Tuning a minibinder against L-threonylcarbamoyladenylate synthase

The starting design is a 64-residue helical minibinder with no reliably predicted position on its target, a cyanobacterial L-threonylcarbamoyladenylate synthase. All structures and outcomes here are computed views of the interface, not laboratory measurements.

Target sequence, possibly one domain of the enzyme: MLSTYNELINAAKSGSVVSFPTDTVPALAVDPQKTEAIYHLKQRSLDKPLILMGASPDDLWDYVEGTPDEQEIWQKIANQHWPGALTLVLPASAKVPPGMNPSGSGTLGIRVPDCAIAQKLLSVTGPLATTSANRSGEPPLREAAAIAAAFPTVCVLEPEVYQNRIGSGLPSTVVQWTGGNWQILRQGAVEL

Starting binder: QLATGGLSPRQLAFARELAERAYRAGISVRRAVEAFIEYSDIDKEHFDFLIRLYEEVYEELRRQ

Structure prediction before any mutation:
């Protein structure tokens, strides 16, 4: 159902699934400690990881672990592209709840979206576990009304809050750290 | 022929766009499809179809 900003914040803090726009595709989002709801809602395989979104890079670094030299490299690419359509897949730290990575891969995707309203809500909620707003096998939905119709139990941010601005419709670029290099897993809007 | 792998025209257009970007980034077909499935909601049952779709896109672009 369509929700005001305050209703969406309260729903997210109580562990309900919410939806908000990003610079790429709209997100379905939930408390990273309560990810079962999003997997059930989407009929998503537990083999498929969620992406942790934060309002700023500083909100995300504690969720990943690397040497000081690695952290410097990661911060450099983040400073070049965040806020933006880039997801970094990095070694997960002990802070990561088990539900964020149910397959046990030992990695976590993190991102700071280039979307003012997403950054604003994430600054209040803290980082949220996210995935695209679509059913399995379908392209991402782009409009709040369509998302609310597809997911009746989800608190969907009403488009008036962000002046009906929608993202590009193209998912983020995903790169994985391999212990010395970046490997592009998915080519989205950001070109490296 | 409507060999769609169970995907709609919009889903096929979306997959083709991502395949084109994967080609330009120099990502192998197999790796690109594995990552697409891993980081999207498309089930593994579509893997073989997506491999064929990506191969067609890659071949098409290579001819340009």
């Amino acid at each position: 159902m369509l929700s005001t900003y305050n209703e969406l914040i309260n729903a997210a803090k109580s562990g309900s699934v919410v939806s908000f726009p990003t610079d790429t595709v709209p997100a379905l989002a939930v408390d990273p400690q309560k990810t079962e709801a999003i997997y059930h809602l989407k009929q998503r395989s537990l083999d498929k990881p969620l992406i942790l979104m934060g309002a700023s890079p500083d909100d995300l670094w504690d969720y990943v672990e690397g040497t000081p030299d690695e952290q410097e490299i990661w911060q450099k690419i983040a400073n070049q592209h965040w806020p933006g359509a880039l997801t970094l897949v990095l070694p997960a730290s002990a802070k990561v709840p088990p539900g964020m990575n149910p397959s046990g891969s030992g990695t976590l995707g993190i991102r700071v979206p280039d979307c003012a309203i997403a950054q604003k809500l994430l600054s209040v909620t803290g980082p949220l576990a996210t995935t695209s707003a679509n059913r399995s096998g379908e392209p991402p939905l782009r409009e709040a009304a369509a998302i609310a119709a597809a997911f009746p139990t989800v608190c969907v941010l009403e488009p008036e809050v962000y002046q009906n601005r929608i993202g590009s419709g193209l998912p983020s670029t995903v790169v994985q750290w391999t212990g010395g290099n970046w490997q592009i897993l998915r080519q989205g809007a950001v070109e490296l | 022929q409507l060999a769609t792998g169970g995907l709609s025209p919009r889903q096929l257009a979306f997959a083709r766009e991502l395949a084109e970007r994967a080609y330009r980034a120099g990502i192998s077909v197999r790796r690109a499809v594995e990552a697409f499935i891993e980081y999207s909601d498309i089930d593994k049952e579509h893997f073989d179809f997506l491999i064929r779709l990506y191969e067609e896109v890659y071949e098409e672009l290579r001819r340009q």

Each variant is made from and compared with the baseline, the best design so far. Mutations are always in the binder.

1. Asp41 to Leu, in a binder loop, is disfavored by the calculation. A negative charge gives way to a hydrophobic side chain of similar size. Neither version docks convincingly, so no particular contact can be blamed.

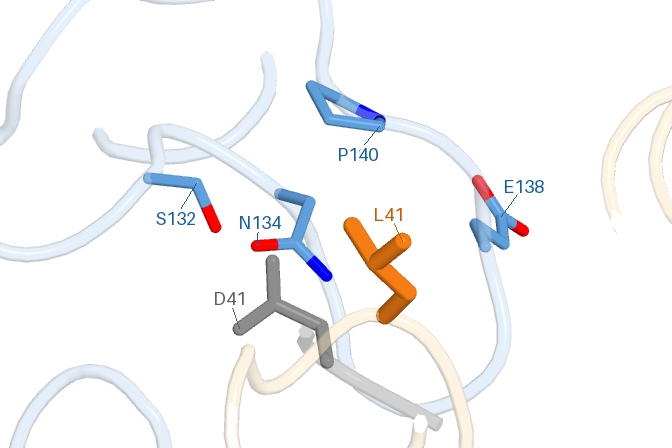
Asp41 to Leu, with the old binder laid onto the new pose: old side chain gray, new one orange, and target Ser132, Asn134, Glu138 and Pro140 blue. In every panel, a dashed line is a polar contact in that particular model; some don't hold up in repeat predictions, and the text doesn't count them.

2. Asp41 to Ile is also disfavored, and the placement stays uncertain. Two setbacks with hydrophobic residues suggest that aspartate's charge or polarity matters here.

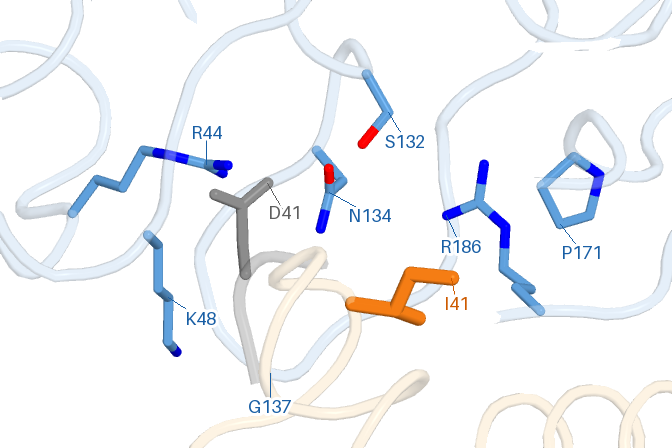
Asp41 to Ile, with target residues including Arg44, Lys48, Asn134 and Gly137.

3. Arg31 to Ser, in helix 2, comes out about even, and the baseline stays. The small serine makes no consistent contact with the target. Simply removing the long, positive side chain appears to achieve little.

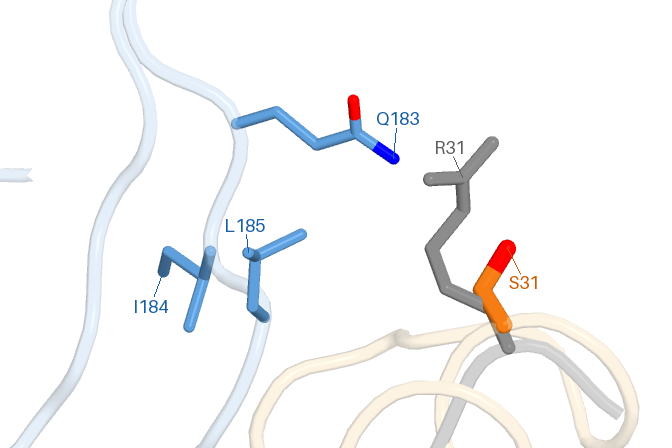
Arg31 to Ser, with target Gln183, Ile184 and Leu185.

4. Ala25 to Thr, in helix 1, is disfavored. Threonine branches close to the backbone and suits helices less well than alanine, but the model is too uncertain to establish a cause.

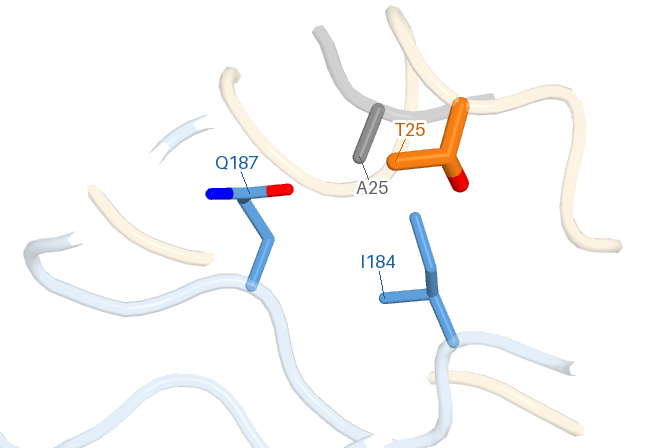
Ala25 to Thr, with target Ile184 and Gln187.

5. Tyr39 to Asn, in helix 2, is disfavored by the calculation. A short amide replaces a broad aromatic ring, possibly costing packing surface, though neither design has dependable contacts to compare.

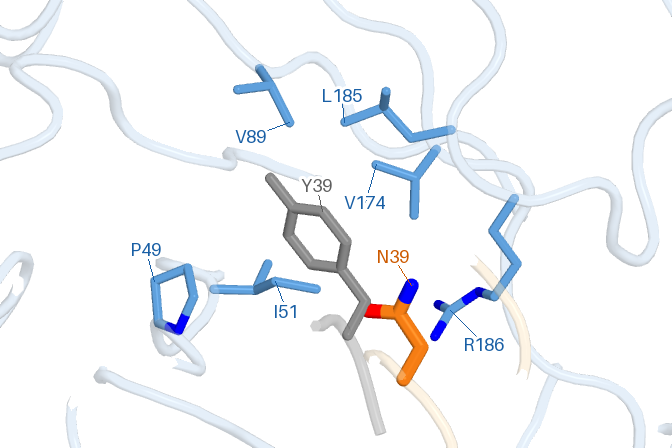
Tyr39 to Asn, with target residues including Pro49, Ile51 and Val174.

6. Gln11 to His, in helix 1, is neither favored nor disfavored. The histidine hydrogen-bonds to the backbone of target Gly137 and Glu138 and rests against both, along with Pro139. These plausible contacts bring no overall advantage, so Gln11 stays.

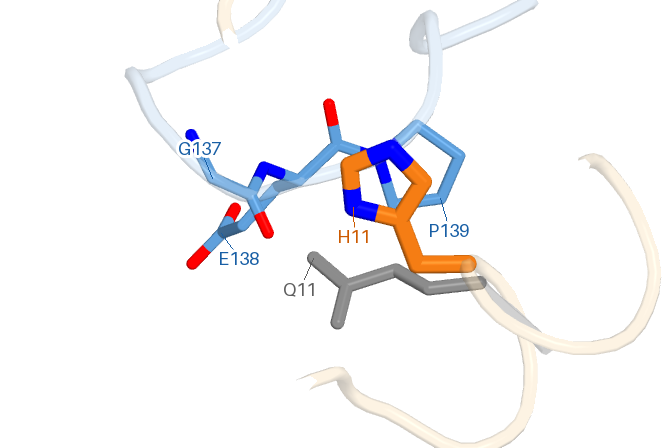
Gln11 to His, with target Gly137, Glu138 and Pro139.

7. Arg21 to Ser, also in helix 1, is disfavored. Serine gives up reach, charge and helix propensity together. With the binder's position unresolved, it is unclear which loss matters.

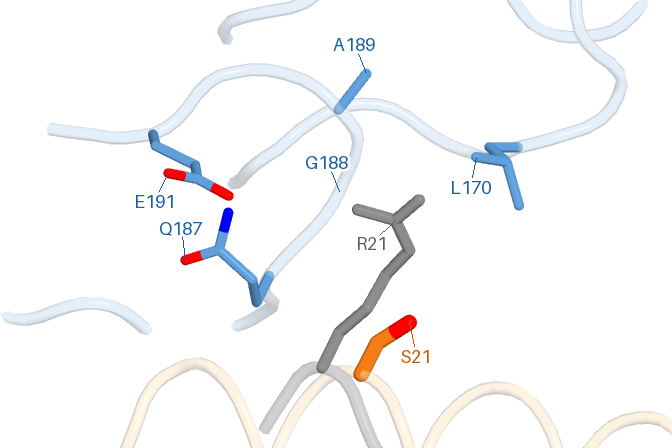
Arg21 to Ser, with target residues including Leu170, Gln187 and Glu191.

8. Asp43 to Asn, in a binder loop, makes no real difference and is not kept. It removes a charge while preserving shape, and the docking remains in doubt.

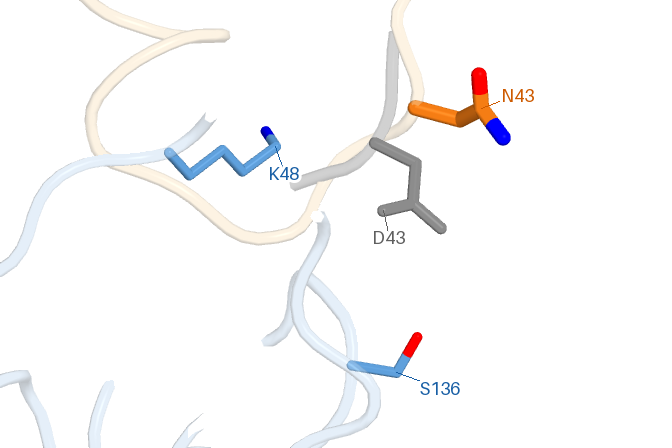
Asp43 to Asn, with target Lys48 and Ser136.

9. Ala25 to Arg is disfavored, with no trustworthy interface to inspect. Arginine suits helices well, so the simplest inference covering both it and threonine is that this position prefers something small.

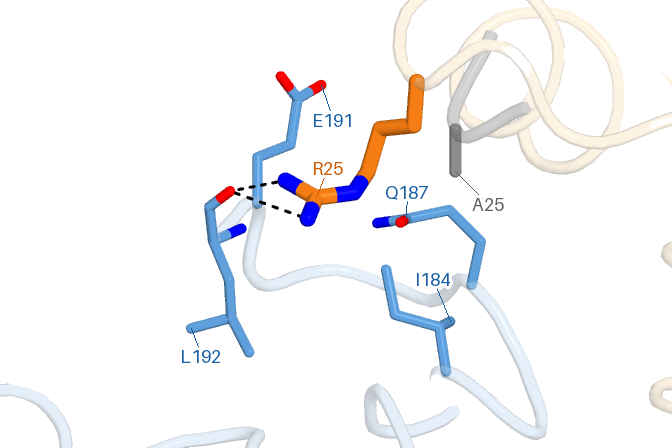
Ala25 to Arg, with target Ile184, Gln187, Glu191 and Leu192.

10. Ala35 to Val, in helix 2, is disfavored by the calculation. Valine's branching could crowd its neighbors or weaken the helix, but the uncertain structures cannot confirm either idea.

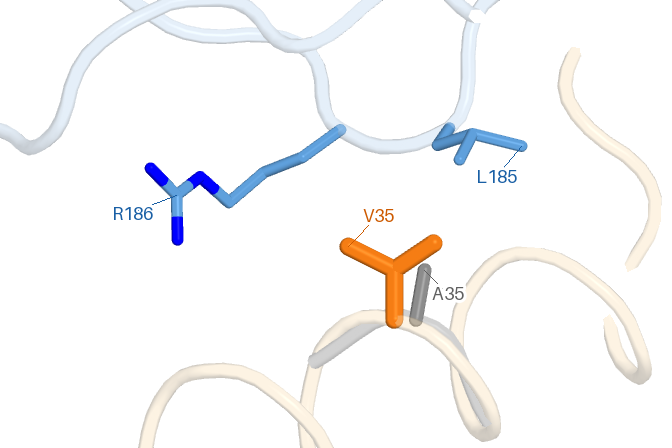
Ala35 to Val, with target Leu185 and Arg186.

11. Tyr39 to Asp is disfavored, and the binder still finds no settled position. Short polar replacements have now lost ground with and without a charge, which suggests that the ring is useful.

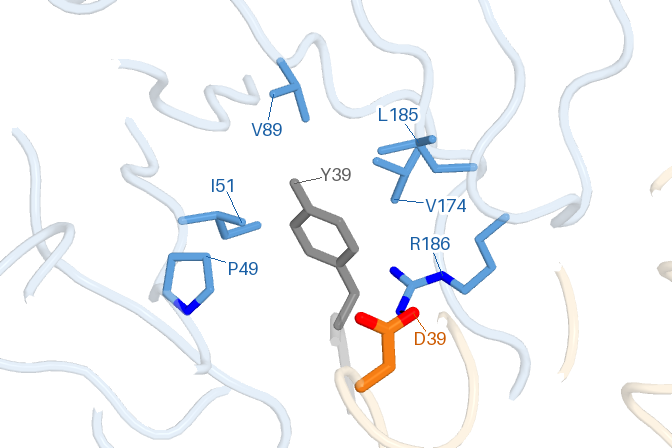
Tyr39 to Asp, with target residues including Pro49, Ile51 and Arg186.

12. Arg31 to Ile is strongly favored and becomes the baseline. Where the arginine design had no clear placement, Ile31 lies against Gln183 and Leu185 on a target strand. Side chains two apart on a strand point the same way, offering a shared surface for a hydrophobic group. Since serine changed little, the gain probably comes from this packing more than from losing the charge.

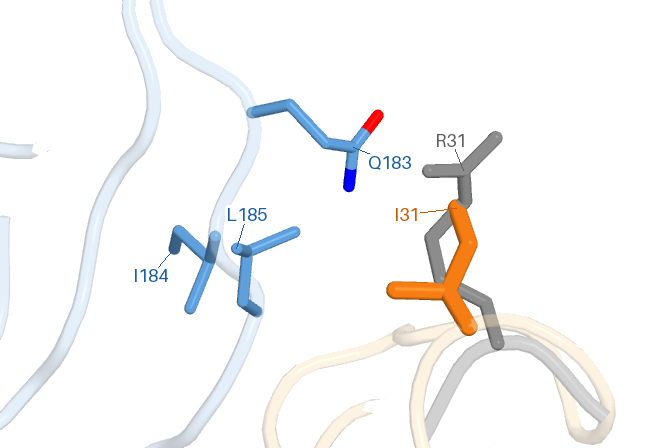
Arg31 to Ile, with target Gln183, Ile184 and Leu185.

13. Glu38 to Asn, in helix 2, is favored and joins Ile31 in the baseline. Asparagine keeps glutamate's contact with target Pro49, and its backbone adds a hydrogen bond to target Arg44. Nearby, binder Phe36 now meets target Gly137, and the backbone of binder Ser40 hydrogen-bonds to target Asn134. The shorter, neutral side chain may let this stretch settle closer to the target's loops.

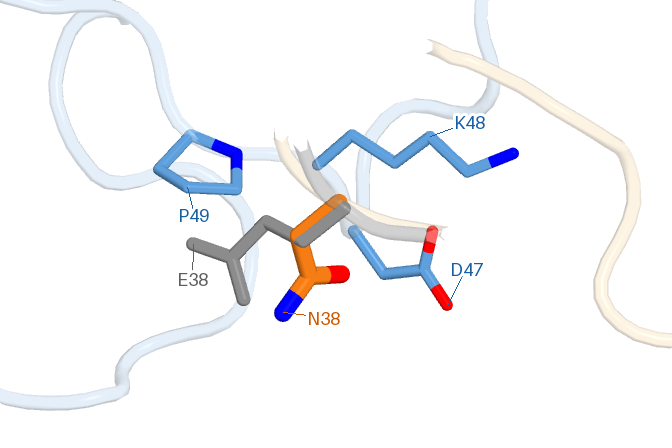
Glu38 to Asn, with target Asp47, Lys48 and Pro49.

14. Asp41 to Trp is strongly disfavored. In the baseline, aspartate forms salt bridges with target Lys42, Arg44 and Lys48. Tryptophan loses these and lies along target Asn134 and Gly137 through Pro140, while binder Arg10 loses its salt bridge to target Glu138. The new packing apparently cannot replace an acid facing a positive cluster, a reading that also fits leucine and isoleucine.

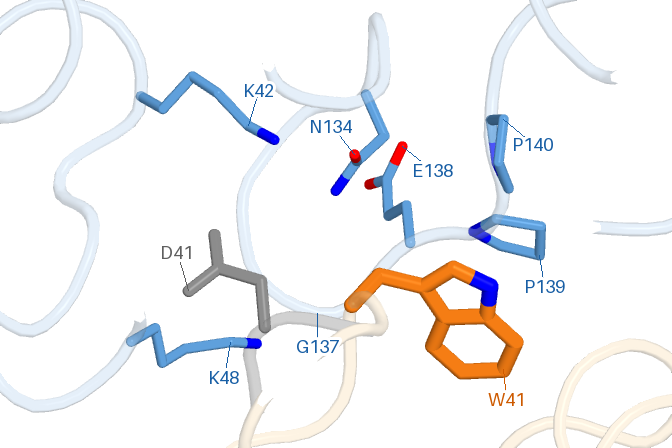
Asp41 to Trp, with target Lys42, Lys48, Asn134 and Gly137 through Pro140.

15. Tyr39 to Glu is disfavored by a wide margin. Tyrosine sits against the target's nonpolar Pro49, Ile51 and Val174, and glutamate trades these for a salt bridge with target Arg186. Binder Phe14, Ala35 and Phe36 also lose contacts. Taken with asparagine and aspartate, this suggests that bulky packing is worth more here than a polar interaction.

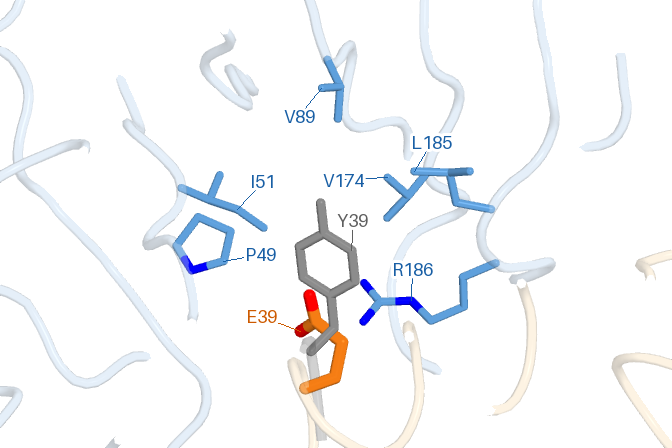
Tyr39 to Glu, with target residues including Pro49, Ile51, Val174 and Arg186.

16. Ile31 to Gln is heavily disfavored by the calculation. Glutamine still touches target Gln183 but loses Leu185, as does binder Ala35, and binder Asp41 loses its salt bridge to target Lys48. Like arginine and serine, glutamine is polar, which supports a need for hydrophobic contact with Leu185.

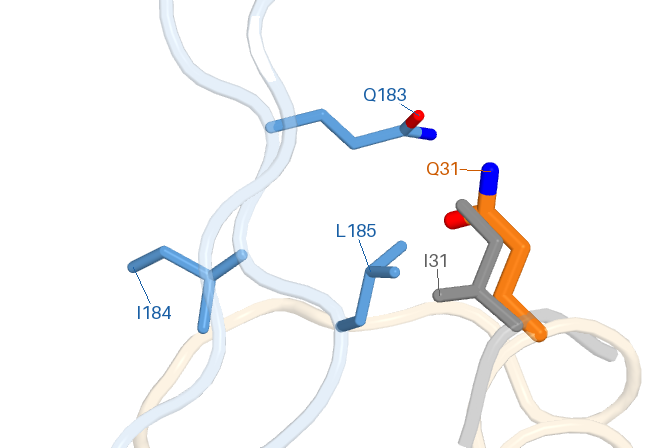
Ile31 to Gln, with target Gln183, Ile184 and Leu185.

17. Leu18 to Glu, in helix 1, is favored and enters the baseline. Neither residue consistently touches the target, so the effect appears indirect. Binder Phe14 exchanges target Pro140 for Gly137, binder Arg21 shifts from target Leu170 to Gln187, and binder Asn38 gains a side-chain hydrogen bond to target Arg44. Binder Ala35, however, loses target Leu185. These mixed changes do not clearly explain the improvement.

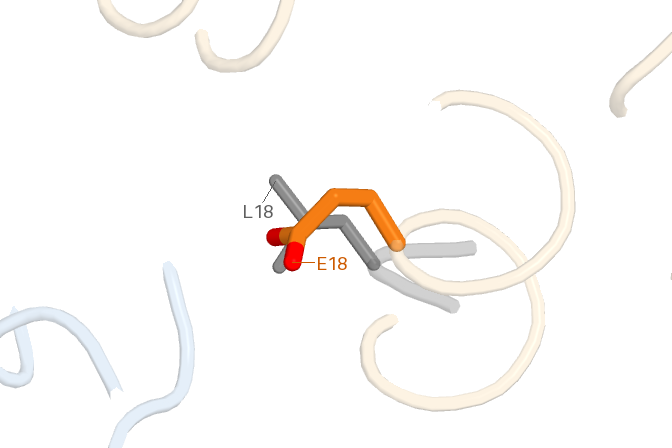
Leu18 to Glu, with no target residue close enough to draw.

The best design overall is variant 17, which carries Arg31 to Ile, Glu38 to Asn and Leu18 to Glu. The calculation favors it strongly over the start and predicts its interface with confidence.

Final binder: QLATGGLSPRQLAFAREEAERAYRAGISVRIAVEAFINYSDIDKEHFDFLIRLYEEVYEELRRQ

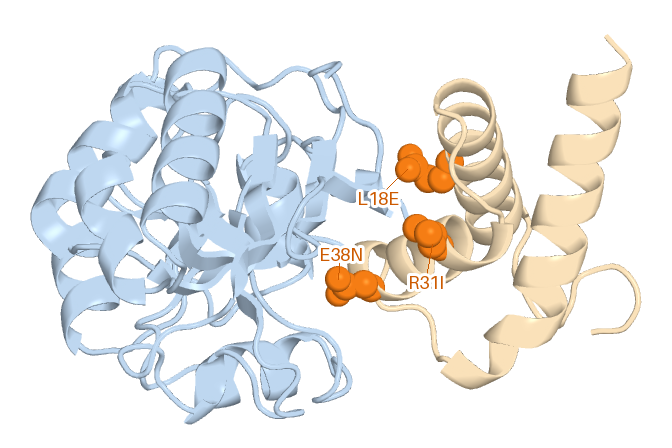
The whole final complex, with the target pale blue, the binder pale orange and the changed side chains, Glu18, Ile31 and Asn38, as orange spheres.

For this target, the predictions favor a hydrophobic side chain such as isoleucine at binder position 31, against target Gln183 and Leu185. At position 41 they favor aspartate, which pairs with target Lys42 and Arg44 in the final model. At 39 they favor tyrosine's large ring, although its exact partners are less certain: it ends up against target Pro140, Pro171 and Arg186, a different patch from before. They also prefer asparagine to glutamate at 38, glutamate to leucine at 18, small alanines at 25 and 35, and the long arginine at 21.

Other contacts complete the modelled interface. Binder Arg10, Gln11 and Phe14 line the target loop from Ser136 to Pro139, binder Ile27 rests on target Ile184 and Arg186, and binder Lys44 pairs with target Asp47. On the mutations tried, the predictions advise against polar residues at 31, smaller polar or acidic ones at 39, hydrophobic ones at 41, and extra bulk at 25 or 35.